# Fitting an antibody to a helix flanked by acids

An exposed helix with small side chains gives an antibody little to grip, and nearby carboxylates are costly to cover unless something replaces the water around them. This site on a bacterial VOC domain-containing protein poses both problems, with a hydrophobic patch alongside. The binder is an antibody Fv, made of heavy-chain (HC) and light-chain (LC) variable domains.

Target sequence: MIHHVQIACPEGAEDRMRAFYTGVLGWHELPKPPLLAARGGCWFAVPGGGELHVGVESDFRAARKAHPAFVVDIDAVGSALIQAGSPVRWADPAEIPGRGRFHTDDPVGNRLEFLEAER

Starting design: VH: QVQLVQSGAEVKKPGASVKVSCKASGYTSTYIPLNWMRQAPGQGLEWMGWITSIGDQPTYADKFQGRVTFTLDTSISTAYMELSRLRSDDTAVYYCARLGLFSRRGDGAYWGQGTLVTVSS VL: DVVMTQSPLSLPVTLGQPASISCRSSQSLEPGPGINSLHWYLQKPGQSPQLLIYLASNRASGVPDRFSGSGSGTDFTLKISRVEAEDVGVYYCMQVLQLPFTFGQGTKLEIK

Here is the predicted structure of the unmutated complex.
């Protein structure tokens, strides 16, 4: 099992990240240990288990292909993204038949993937 | 199987308010996002708005903004639609529904049985 | 708002014959490849709407295979290969791409 996934943001973007991961997705922010808190960034609990860690990165550039994927209630997450005005980019259904799946971007351009649980 | 069970028919006078309940039953908690629709007698369906997982921030169709409120009581898996300052043209059957917007499995879309609200003097 | 236009609005059909209902949207409902954000519903007399076809072409659970949906972009079709007495009611298309979600006017199917 995966304990956490690390992604990055530019310095000063932490509140935008909170607005998205907590404000739109509803994920609970986790406290950082004091020594790590001095580096900036923010951590979130992922519903169903694991954590998403956002670290500050100088010279930040969003990856073109690398991204995390999360198993979710796809209608709940998709509706929240629509309501917030975030993109919902449907994946081709022929690629993984029988699973609703789409990509979005977080506020700093990190690609995210959401997919429904298997039957 | 999830069911959405709505409260019974209501008769109201113009200017009053009505509060329709929609209770999710079954062994799943996946009743959000919850949509509200209405259908006037002999007319088509009209979307009134929805409530999503972004806490308590519903979206209302412009026509109903300022008169309608959607709320949730998650402890009893029940949603509410309250429509105020009723007019005779608010006479309709009101439905709650989950529409299955993104799921490819096709098993996440279901409607309540409808609640007739009659507004007459 | 996305305007949904159905035709015909009234559809008398002989029992056992095919039926076809058209739905046209004022803008594309195709947000991605192979995805069309359009549902078809049947409202039988005295009942709430029930889902027949989701995402343009997929039959909902328990829907007989005589129902099929097709189309993309702005033009969609619901077909019934052999109409049965239980198919009587009003058929609605609904776009679920963008807020506010909108319905077609409905097509009343009757056995003549």
């Amino acid at each position: 099992m995966i304990h956490h996934v690390q992604i990055a943001c530019p310095e000063g973007a932490e509140d935008r990240m909170r607005a998205f991961y907590t404000g739109v997705l509803g994920w609970h922010e986790l406290p950082k240990p004091p020594l790590l808190a001095a580096r900036g960034g923010c951590w979130f609990a992922v519903p169903g288990g694991g954590e998403l860690h956002v670290g500050v990165e100088s010279d930040f550039r969003a990856a073109r292909k690398a991204h995390p994927a999360f198993v979710v209630d796809i209608d709940a997450v998709g509706s929240a993204l629509i309501q917030a005005g975030s993109p919902v980019r449907w994946a081709d259904p022929a690629e993984i038949p029988g699973r609703g799946r789409f990509h979005t971007d977080d506020p700093v351009g990190n690609r995210l993937e959401f997919l429904e649980a298997e039957r | 199987q999830v069911q959405l069970v709505q409260s019974g028919a209501e008769v109201k006078k113009p200017g009053a308010s009505v509060k329709v309940s929609c209770k999710a039953s079954g062994y799943t908690s996946t009743y959000i996002p919850l949509n509200w629709m209405r259908q006037a007698p002999g007319q088509g369906l009209e979307w009134m708005g929805w409530i999503t997982s972004i806490g308590d921030q519903p979206t209302y169709a412009d026509k109903f903004q300022g008169r309608v409120t959607f709320t949730l009581d998650t402890s009893i898996s029940t949603a509410y639609m309250e429509l105020s300052r009723l007019r005779s043209d608010d006479t309709a059957v009101y439905y709650c529904a989950r529409l299955g917007l993104f799921s490819r499995r096709g098993d996440g879309a279901y409607w309540g049985q409808g609640t007739l609200v009659t507004v007459s003097s | 708002d996305v305007v949904m236009t159905q035709s015909p609005l009234s559809l008398p059909v002989t029992l056992g014959q095919p039926a076809s209902i058209s739905c046209r949207s004022s803008q594309s409902l195709e947000p991605g490849p192979g995805i069309n954000s359009l549902h078809w519903y049947l409202q039988k007399p005295g009942q709430s709407p029930q889902l027949l076809i989701y995402l343009a072409s997929n039959r909902a659970s328990g829907v007989p295979d005589r129902f099929s949906g097709s189309g993309s972009g702005t033009d969609f079709t619901l077909k019934i290969s052999r109409v049965e007495a239980e198919d009587v009611g009003v058929y609605y298309c609904m776009q679920v791409l963008q807020l506010p979600f909108t319905f077609g006017q409905g097509t009343k199917l009757e056995i003549k």

All structures and binding effects described here are computed, and none has been measured. Numbering runs sequentially along each chain and follows no antibody scheme. Binder residues carry HC or LC, and the rest belong to the target. Each design is built on the best one so far, the incumbent, and compared with it.

At the start, CDR-H1 and CDR-H2 lie along the helix running from Ile74 to Gln83. CDR-H3 meets Asp73, Asp75 and Glu116 and sets HC Phe102 into the patch around Ile74, Ile82 and Trp90. CDR-L1 rests against Trp90, Asp92 and Pro93.

## CDR-H2 along the helix

The first design changes HC threonine 52 to asparagine, and predicted affinity decreases. The threonine sits against Ser79 and hydrogen-bonds to Gln83. The asparagine bonds instead to Ser79 and the backbone of Ala76, while HC Ile54 loses touch with Gln83. The looser hold on Gln83 may outweigh the new contacts in this setting.

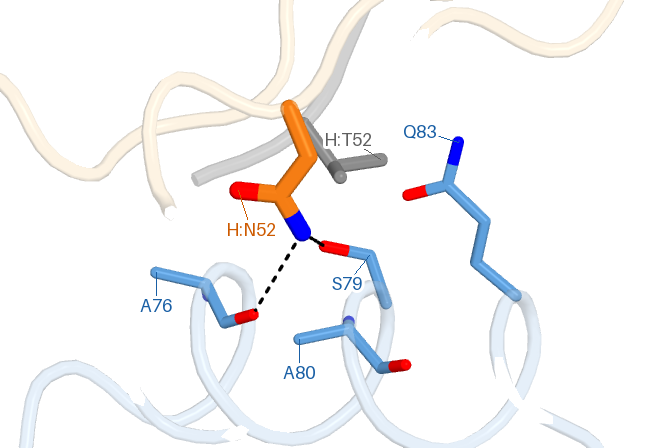
HC threonine 52 to asparagine near Ala76, Ser79 and Gln83, with the old side chain gray, the new one orange and target residues blue. Dashes in these pictures mark polar contacts in a single prediction; the text follows the consensus of the predictions, so the two can differ.

With HC isoleucine 54 to arginine, the modelled interaction gets weaker. The isoleucine lies against Val24, Ala80 and Gln83. The arginine gives up Gln83 and reaches Leu25 and Gly26, but finds no salt bridge. An unpaired charge probably suits this largely nonpolar spot poorly.

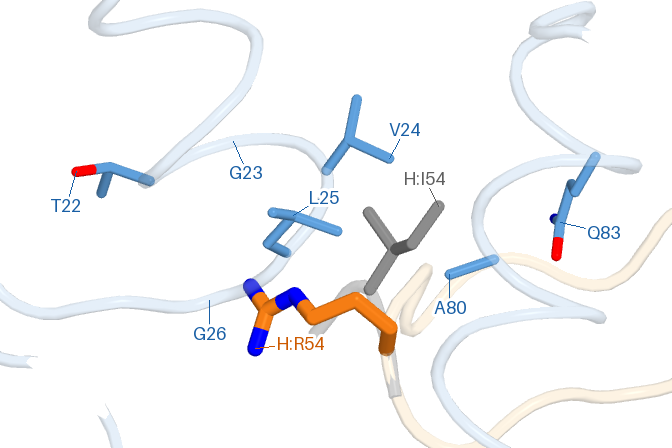
HC isoleucine 54 to arginine, with Val24, Leu25, Gly26, Ala80 and Gln83.

## The loops around the helix and Trp90

Next come HC serine 53 to tyrosine, HC arginine 104 to serine and LC glycine 34 to tyrosine. The combination is predicted to be strongly deleterious, and the starting design remains the incumbent. Beforehand, HC Arg104 covers Pro93, Arg99 and Gly100, while HC Ser53 grazes Ala76 and Ala80 and LC Gly34 grazes Pro93. The altered antibody cannot be placed reliably on the target, so its contacts are unknown. Crowding by the tyrosines is only a guess.

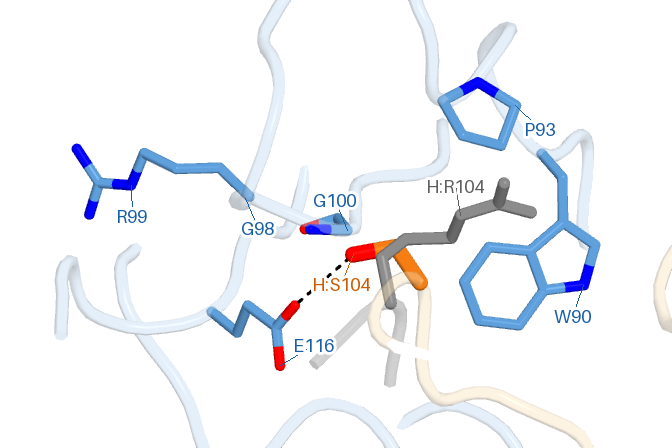
HC arginine 104 to serine, with Pro93, Arg99, Gly100 and Glu116.

Another design combines HC proline 33 to leucine, HC leucine 34 to methionine and HC threonine 52 to asparagine. Predicted affinity increases, and it becomes the incumbent. In CDR-H1, HC Leu33 touches Asp75 and Ser79 just as the proline does, and HC position 34 makes no consistent target contact with either side chain. HC Asn52 again bonds to Ser79 and the Ala76 backbone.

The new contacts appear nearby: HC Ser29 hydrogen-bonds to Asp73, and HC Tyr31 meets Pro47 and Ala76. Replacing a rigid proline and its neighbour may let the loop settle closer. Since the asparagine is unfavorable alone, context evidently matters, though no single substitution can take the credit.

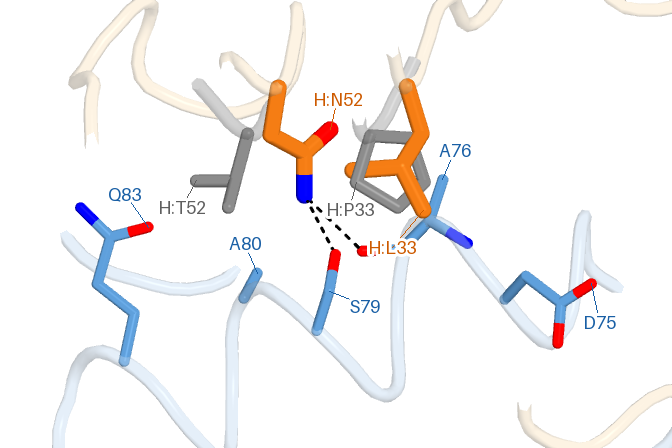
HC proline 33 to leucine and HC threonine 52 to asparagine, with Asp75, Ala76, Ser79 and Gln83.

In CDR-L1, LC glycine 32 to alanine is predicted to be neutral. The glycine has no lasting contact and the alanine only brushes Trp90, apparently too lightly for a methyl group to matter. The incumbent keeps its glycine.

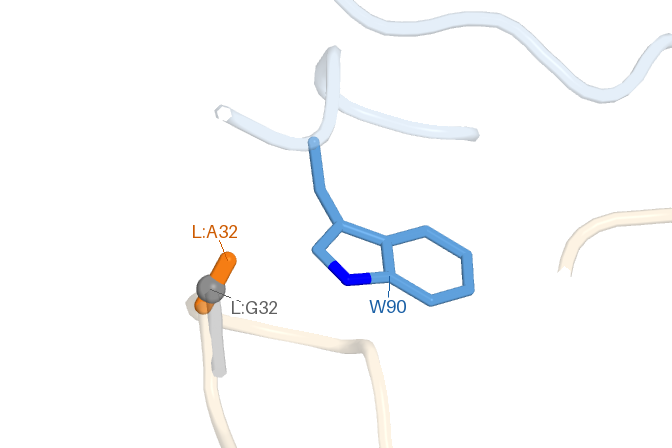
LC glycine 32 to alanine beside Trp90.

## CDR-H3 between Asp75 and Glu116

When HC serine 103 to arginine joins HC arginine 104 to lysine and LC leucine 99 to isoleucine, predicted affinity decreases sharply. HC Ser103 hydrogen-bonds to Glu116 and, through its backbone, to Asp75. Its replacement lies against both acids without those bonds or a salt bridge. HC Lys104 lacks the contact with Arg99, LC Ile99 in CDR-L3 loses a faint touch on Ile82, and HC Phe102 parts from the target's own Phe102.

The lost hydrogen bonds are a plausible cause, although the substitutions are not separated. Placing a positive charge near an acid does not ensure that they pair.

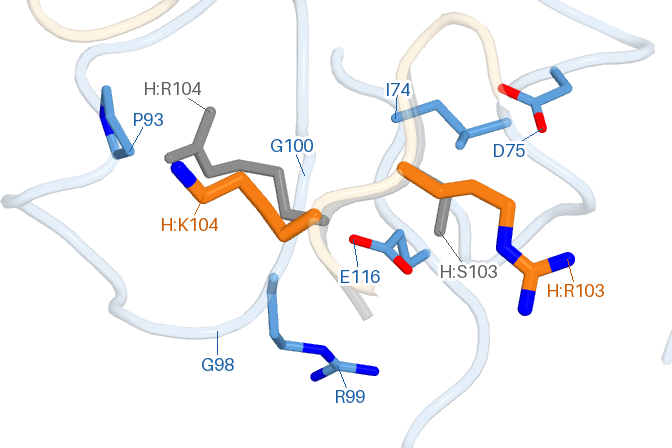
HC serine 103 to arginine and HC arginine 104 to lysine, with Asp75, Pro93, Arg99 and Glu116.

A design with HC tyrosine 31 to asparagine, HC glycine 100 to arginine and HC arginine 104 to leucine scores above the incumbent and replaces it. HC Asn31 keeps the tyrosine's contacts with Asp73 and Ala76 but leaves Pro47. Where the glycine hardly reaches Asp75, HC Arg100 forms a salt bridge, while HC Arg98 loses its own bridge to that acid.

HC Leu104 trades Pro93 for Gly98, stays against Arg99 and Gly100, and keeps the backbone bond to Glu116. Leucine may help by covering this loop without putting a positive charge beside Arg99, but its share of the gain is unknown.

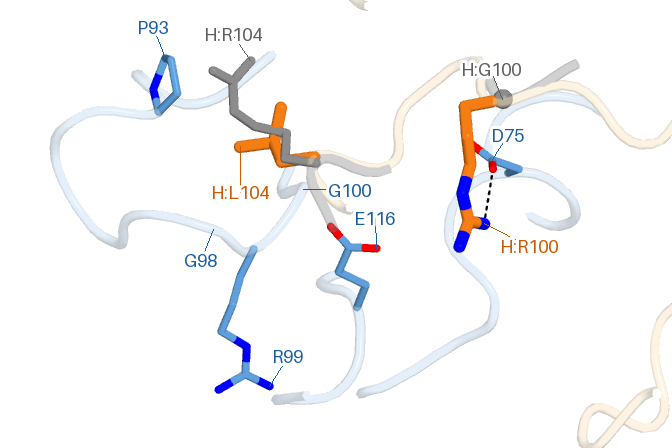
HC glycine 100 to arginine and HC arginine 104 to leucine, with Asp75, Gly98, Arg99 and Glu116.

## Both ends of the helix

The next substitutions are HC isoleucine 54 to tyrosine, HC glutamine 57 to leucine and HC arginine 100 to histidine. The modelled interaction gets much weaker. HC Ile54 by now sits among Leu25, Ala76, Val77 and Ala80, and the tyrosine meets the same residues. HC Leu57 preserves the backbone bond to Gln83, whereas HC His100 only skims Asp75, with no salt bridge.

Elsewhere, HC Ser29 and HC Asn31 let go of Asp73, and HC Trp50 loses its hydrogen bond to Gln83. The bulkier ring may disturb how the loops sit along the helix.

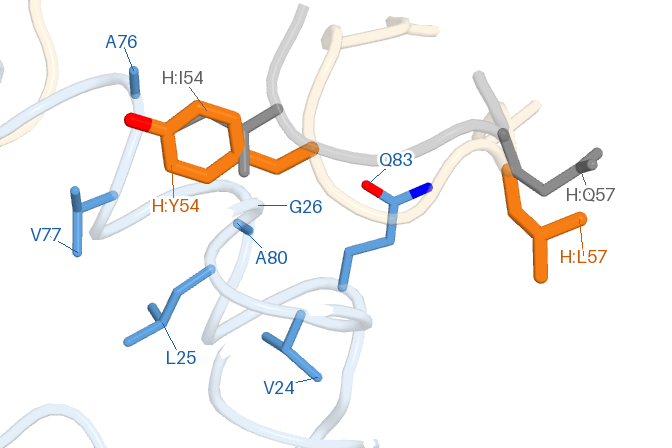
HC isoleucine 54 to tyrosine and HC glutamine 57 to leucine, with Leu25, Val77, Ala80 and Gln83.

Changing HC proline 58 to alanine leaves predicted affinity about the same. Either residue makes only glancing contact with Gln83, which suggests that the ring contributes little at this edge of CDR-H2. The substitution is not kept.

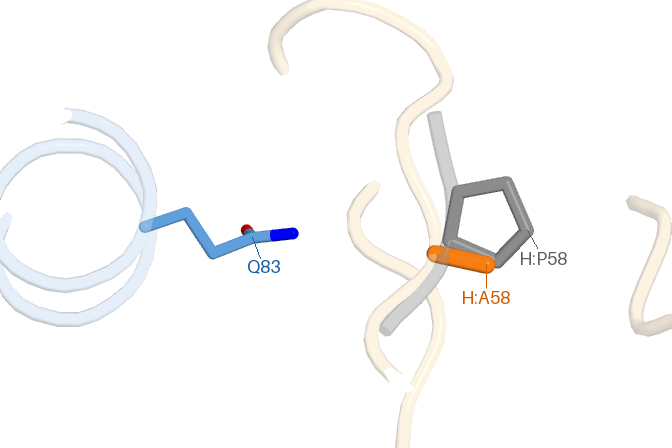
HC proline 58 to alanine beside Gln83.

Together, HC serine 29 to arginine, HC isoleucine 54 to leucine and LC proline 31 to phenylalanine score far below the incumbent. HC Arg29 turns a hydrogen bond with Asp73 into a salt bridge, and LC Phe31 rests on Trp90 as the proline does. However, HC Leu54 no longer reaches Leu25. HC Leu33 also loses Ser79, HC Phe102 loses Val88, and HC Arg100 loses its bridge to Asp75. Such scattered losses suggest a poorer overall fit, which the new charge pair cannot offset.

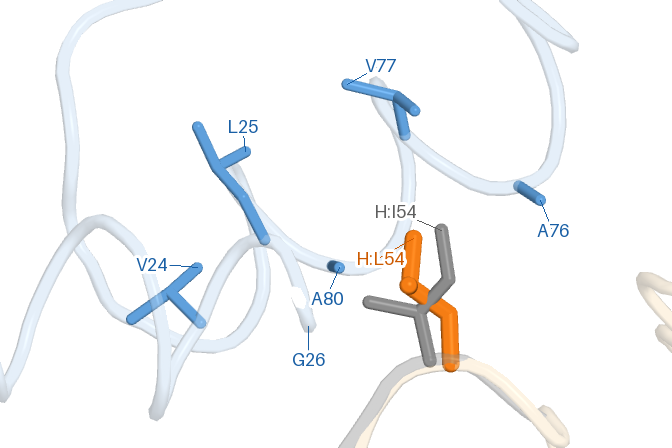
HC isoleucine 54 to leucine, with Leu25, Ala76, Val77 and Ala80.

## Around Asp75

On its own, HC leucine 99 to threonine is predicted to be deleterious. Both side chains are at the fringe of Asp75, and HC Asn52 even regains a hydrogen bond to Ser79, so the contacts do not explain the result. The leucine might support the shape of CDR-H3 from within.

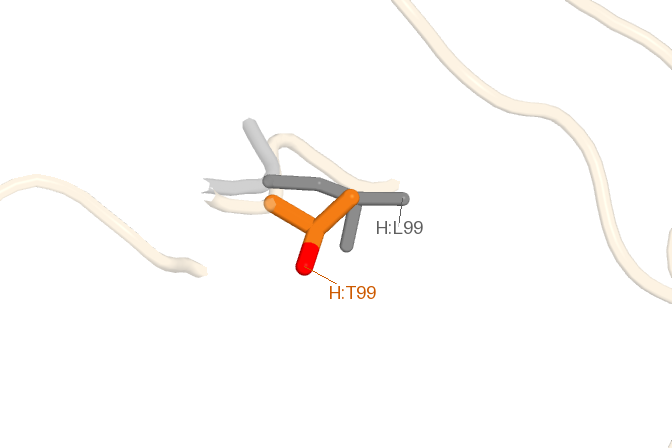
HC leucine 99 to threonine, with no target residue near enough to be drawn.

With HC leucine 33 to proline, HC leucine 101 to phenylalanine and LC proline 33 to leucine, predicted affinity decreases steeply. The restored HC proline touches Ser79 but not Asp75. HC Phe101 keeps the backbone bond to Asp75, and LC Leu33 exchanges faint contacts at Asp92 and Pro93 for a faint touch on Trp90.

HC Ser29 and HC Asn31 both lose Asp73, and the latter also loses Ala76. This roughly reverses the gains seen when the proline leaves, supporting the idea that it holds CDR-H1 away, although the other substitutions may contribute.

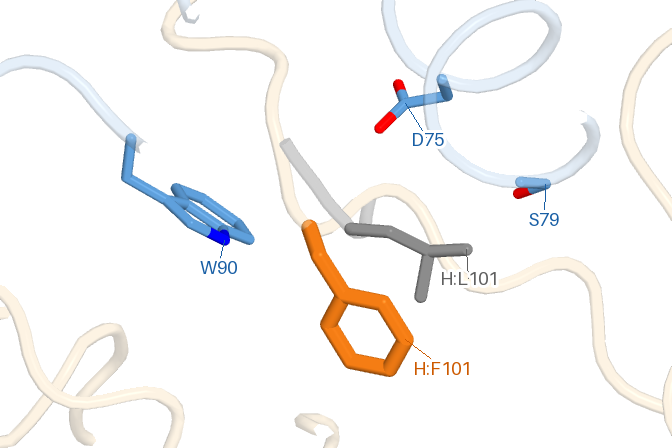
HC leucine 101 to phenylalanine, with Asp75, Ser79 and Trp90.

A related design carries HC leucine 33 to lysine, HC leucine 101 to phenylalanine and LC serine 37 to phenylalanine. It scores about level with the incumbent, which stays. The antibody shifts on the target, and HC Lys33 forms salt bridges with Asp73 and Asp75 in place of the leucine's contacts with Asp75 and Ser79. HC Phe101 leans on Asp75 without the backbone bond, and LC Phe37 meets Trp90 more fully than the serine.

HC Trp50 and HC Asn52 gain contacts near the acids, but HC Ser29 and HC Asn31 lose theirs. The gains and losses seem to cancel.

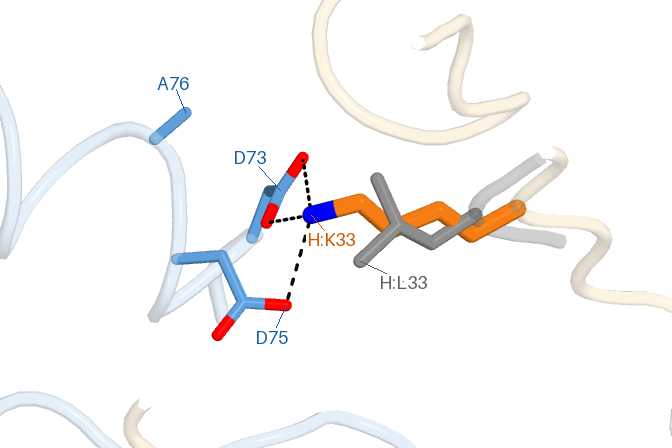
HC leucine 33 to lysine near Asp73, Asp75 and Ala76, with the old binder laid onto the new pose.

Taken alone, HC arginine 100 to serine is predicted to be neutral, and the arginine is retained. The salt bridge to Asp75 gives way to a marginal contact at no evident cost, perhaps because pairing the charges only just repays stripping their water. This argues against crediting that bridge for the earlier gain, or blaming its loss alone for the earlier drops.

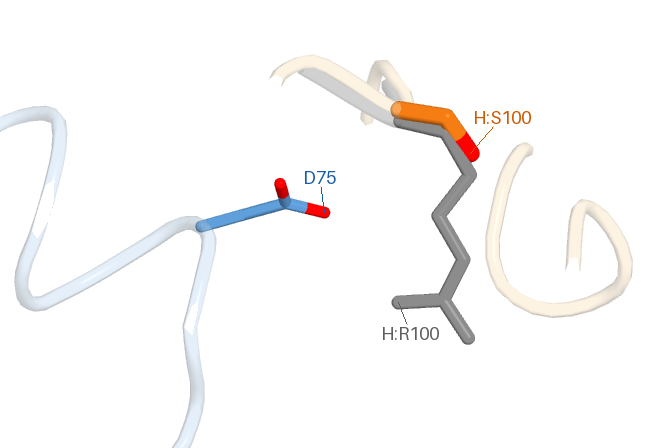
HC arginine 100 to serine beside Asp75.

## The rim at Gly23 and Gln83

With HC glutamine 57 to arginine, the modelled interaction gets stronger, and the substitution is kept. The arginine retains the backbone bond to Gln83, adds packing against that residue and hydrogen-bonds to the backbone of Gly23. Gln83 also switches a hydrogen bond from HC Trp50 to HC Asn52. Arginine plausibly suits this rim because its long stem can lie along the surface while its tip reaches a backbone carbonyl.

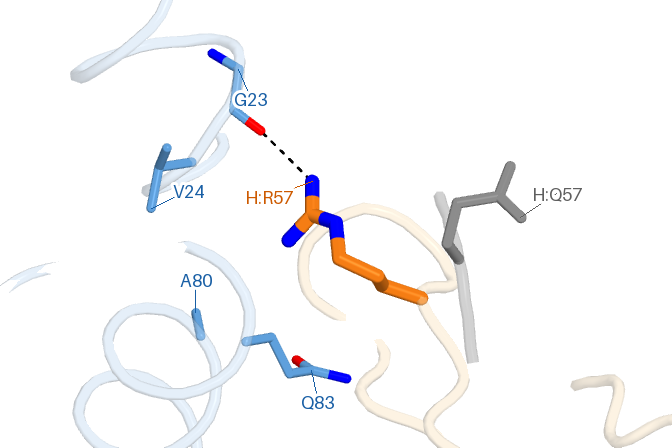
HC glutamine 57 to arginine, with Gly23, Val24, Ala80 and Gln83.

## What this surface asks of a binder

That design is the best overall, with predicted affinity far above the start and a confidently modelled interface. Its new residues are HC Asn31, HC Leu33, HC Met34, HC Asn52, HC Arg57, HC Arg100 and HC Leu104.

Final design: VH: QVQLVQSGAEVKKPGASVKVSCKASGYTSTNILMNWMRQAPGQGLEWMGWINSIGDRPTYADKFQGRVTFTLDTSISTAYMELSRLRSDDTAVYYCARLRLFSLRGDGAYWGQGTLVTVSS VL: DVVMTQSPLSLPVTLGQPASISCRSSQSLEPGPGINSLHWYLQKPGQSPQLLIYLASNRASGVPDRFSGSGSGTDFTLKISRVEAEDVGVYYCMQVLQLPFTFGQGTKLEIK

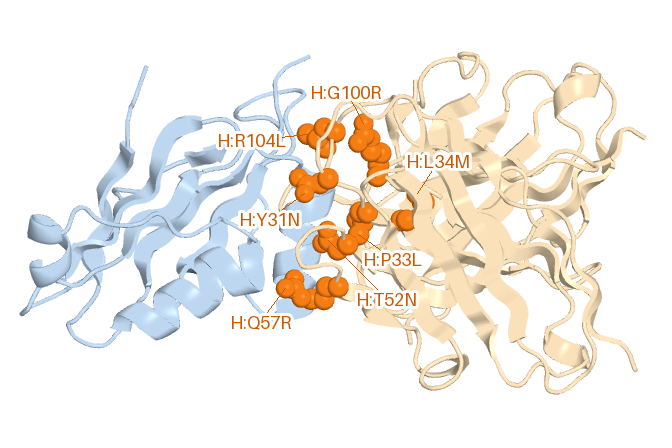
The final complex, with the target pale blue, the binder pale orange and side chains that differ from the start as orange spheres.

The predictions favor a CDR-H3 that meets Asp75 and Glu116 with hydrogen bonds, largely from the backbone of HC Leu101, HC Ser103 and HC Leu104. A small polar residue at HC 103 and a nonpolar one at HC 104 fit this arrangement, though the evidence comes from combined substitutions. The aromatic HC Phe102 fills the hydrophobic patch and HC Trp50 lies on the helix, but neither is ever varied. LC Pro31 and LC Ile35 cover Trp90.

Along the helix, the models favor leucine over proline at HC 33, with small polar residues at HC 29 and HC 31 beside Asp73. They prefer isoleucine at HC 54, since every design replacing it scores lower. Hydrogen-bonding side chains at HC 52 and HC 59 serve Gln83, and arginine at HC 57 gives the only predicted gain traced to a single substitution.

The predictions argue against arginine at HC 54, threonine at HC 99, and combinations that cost HC 103 its hydrogen bonds. They give little reason to chase salt bridges to these acids, because one can appear in a much poorer design or vanish with no predicted penalty.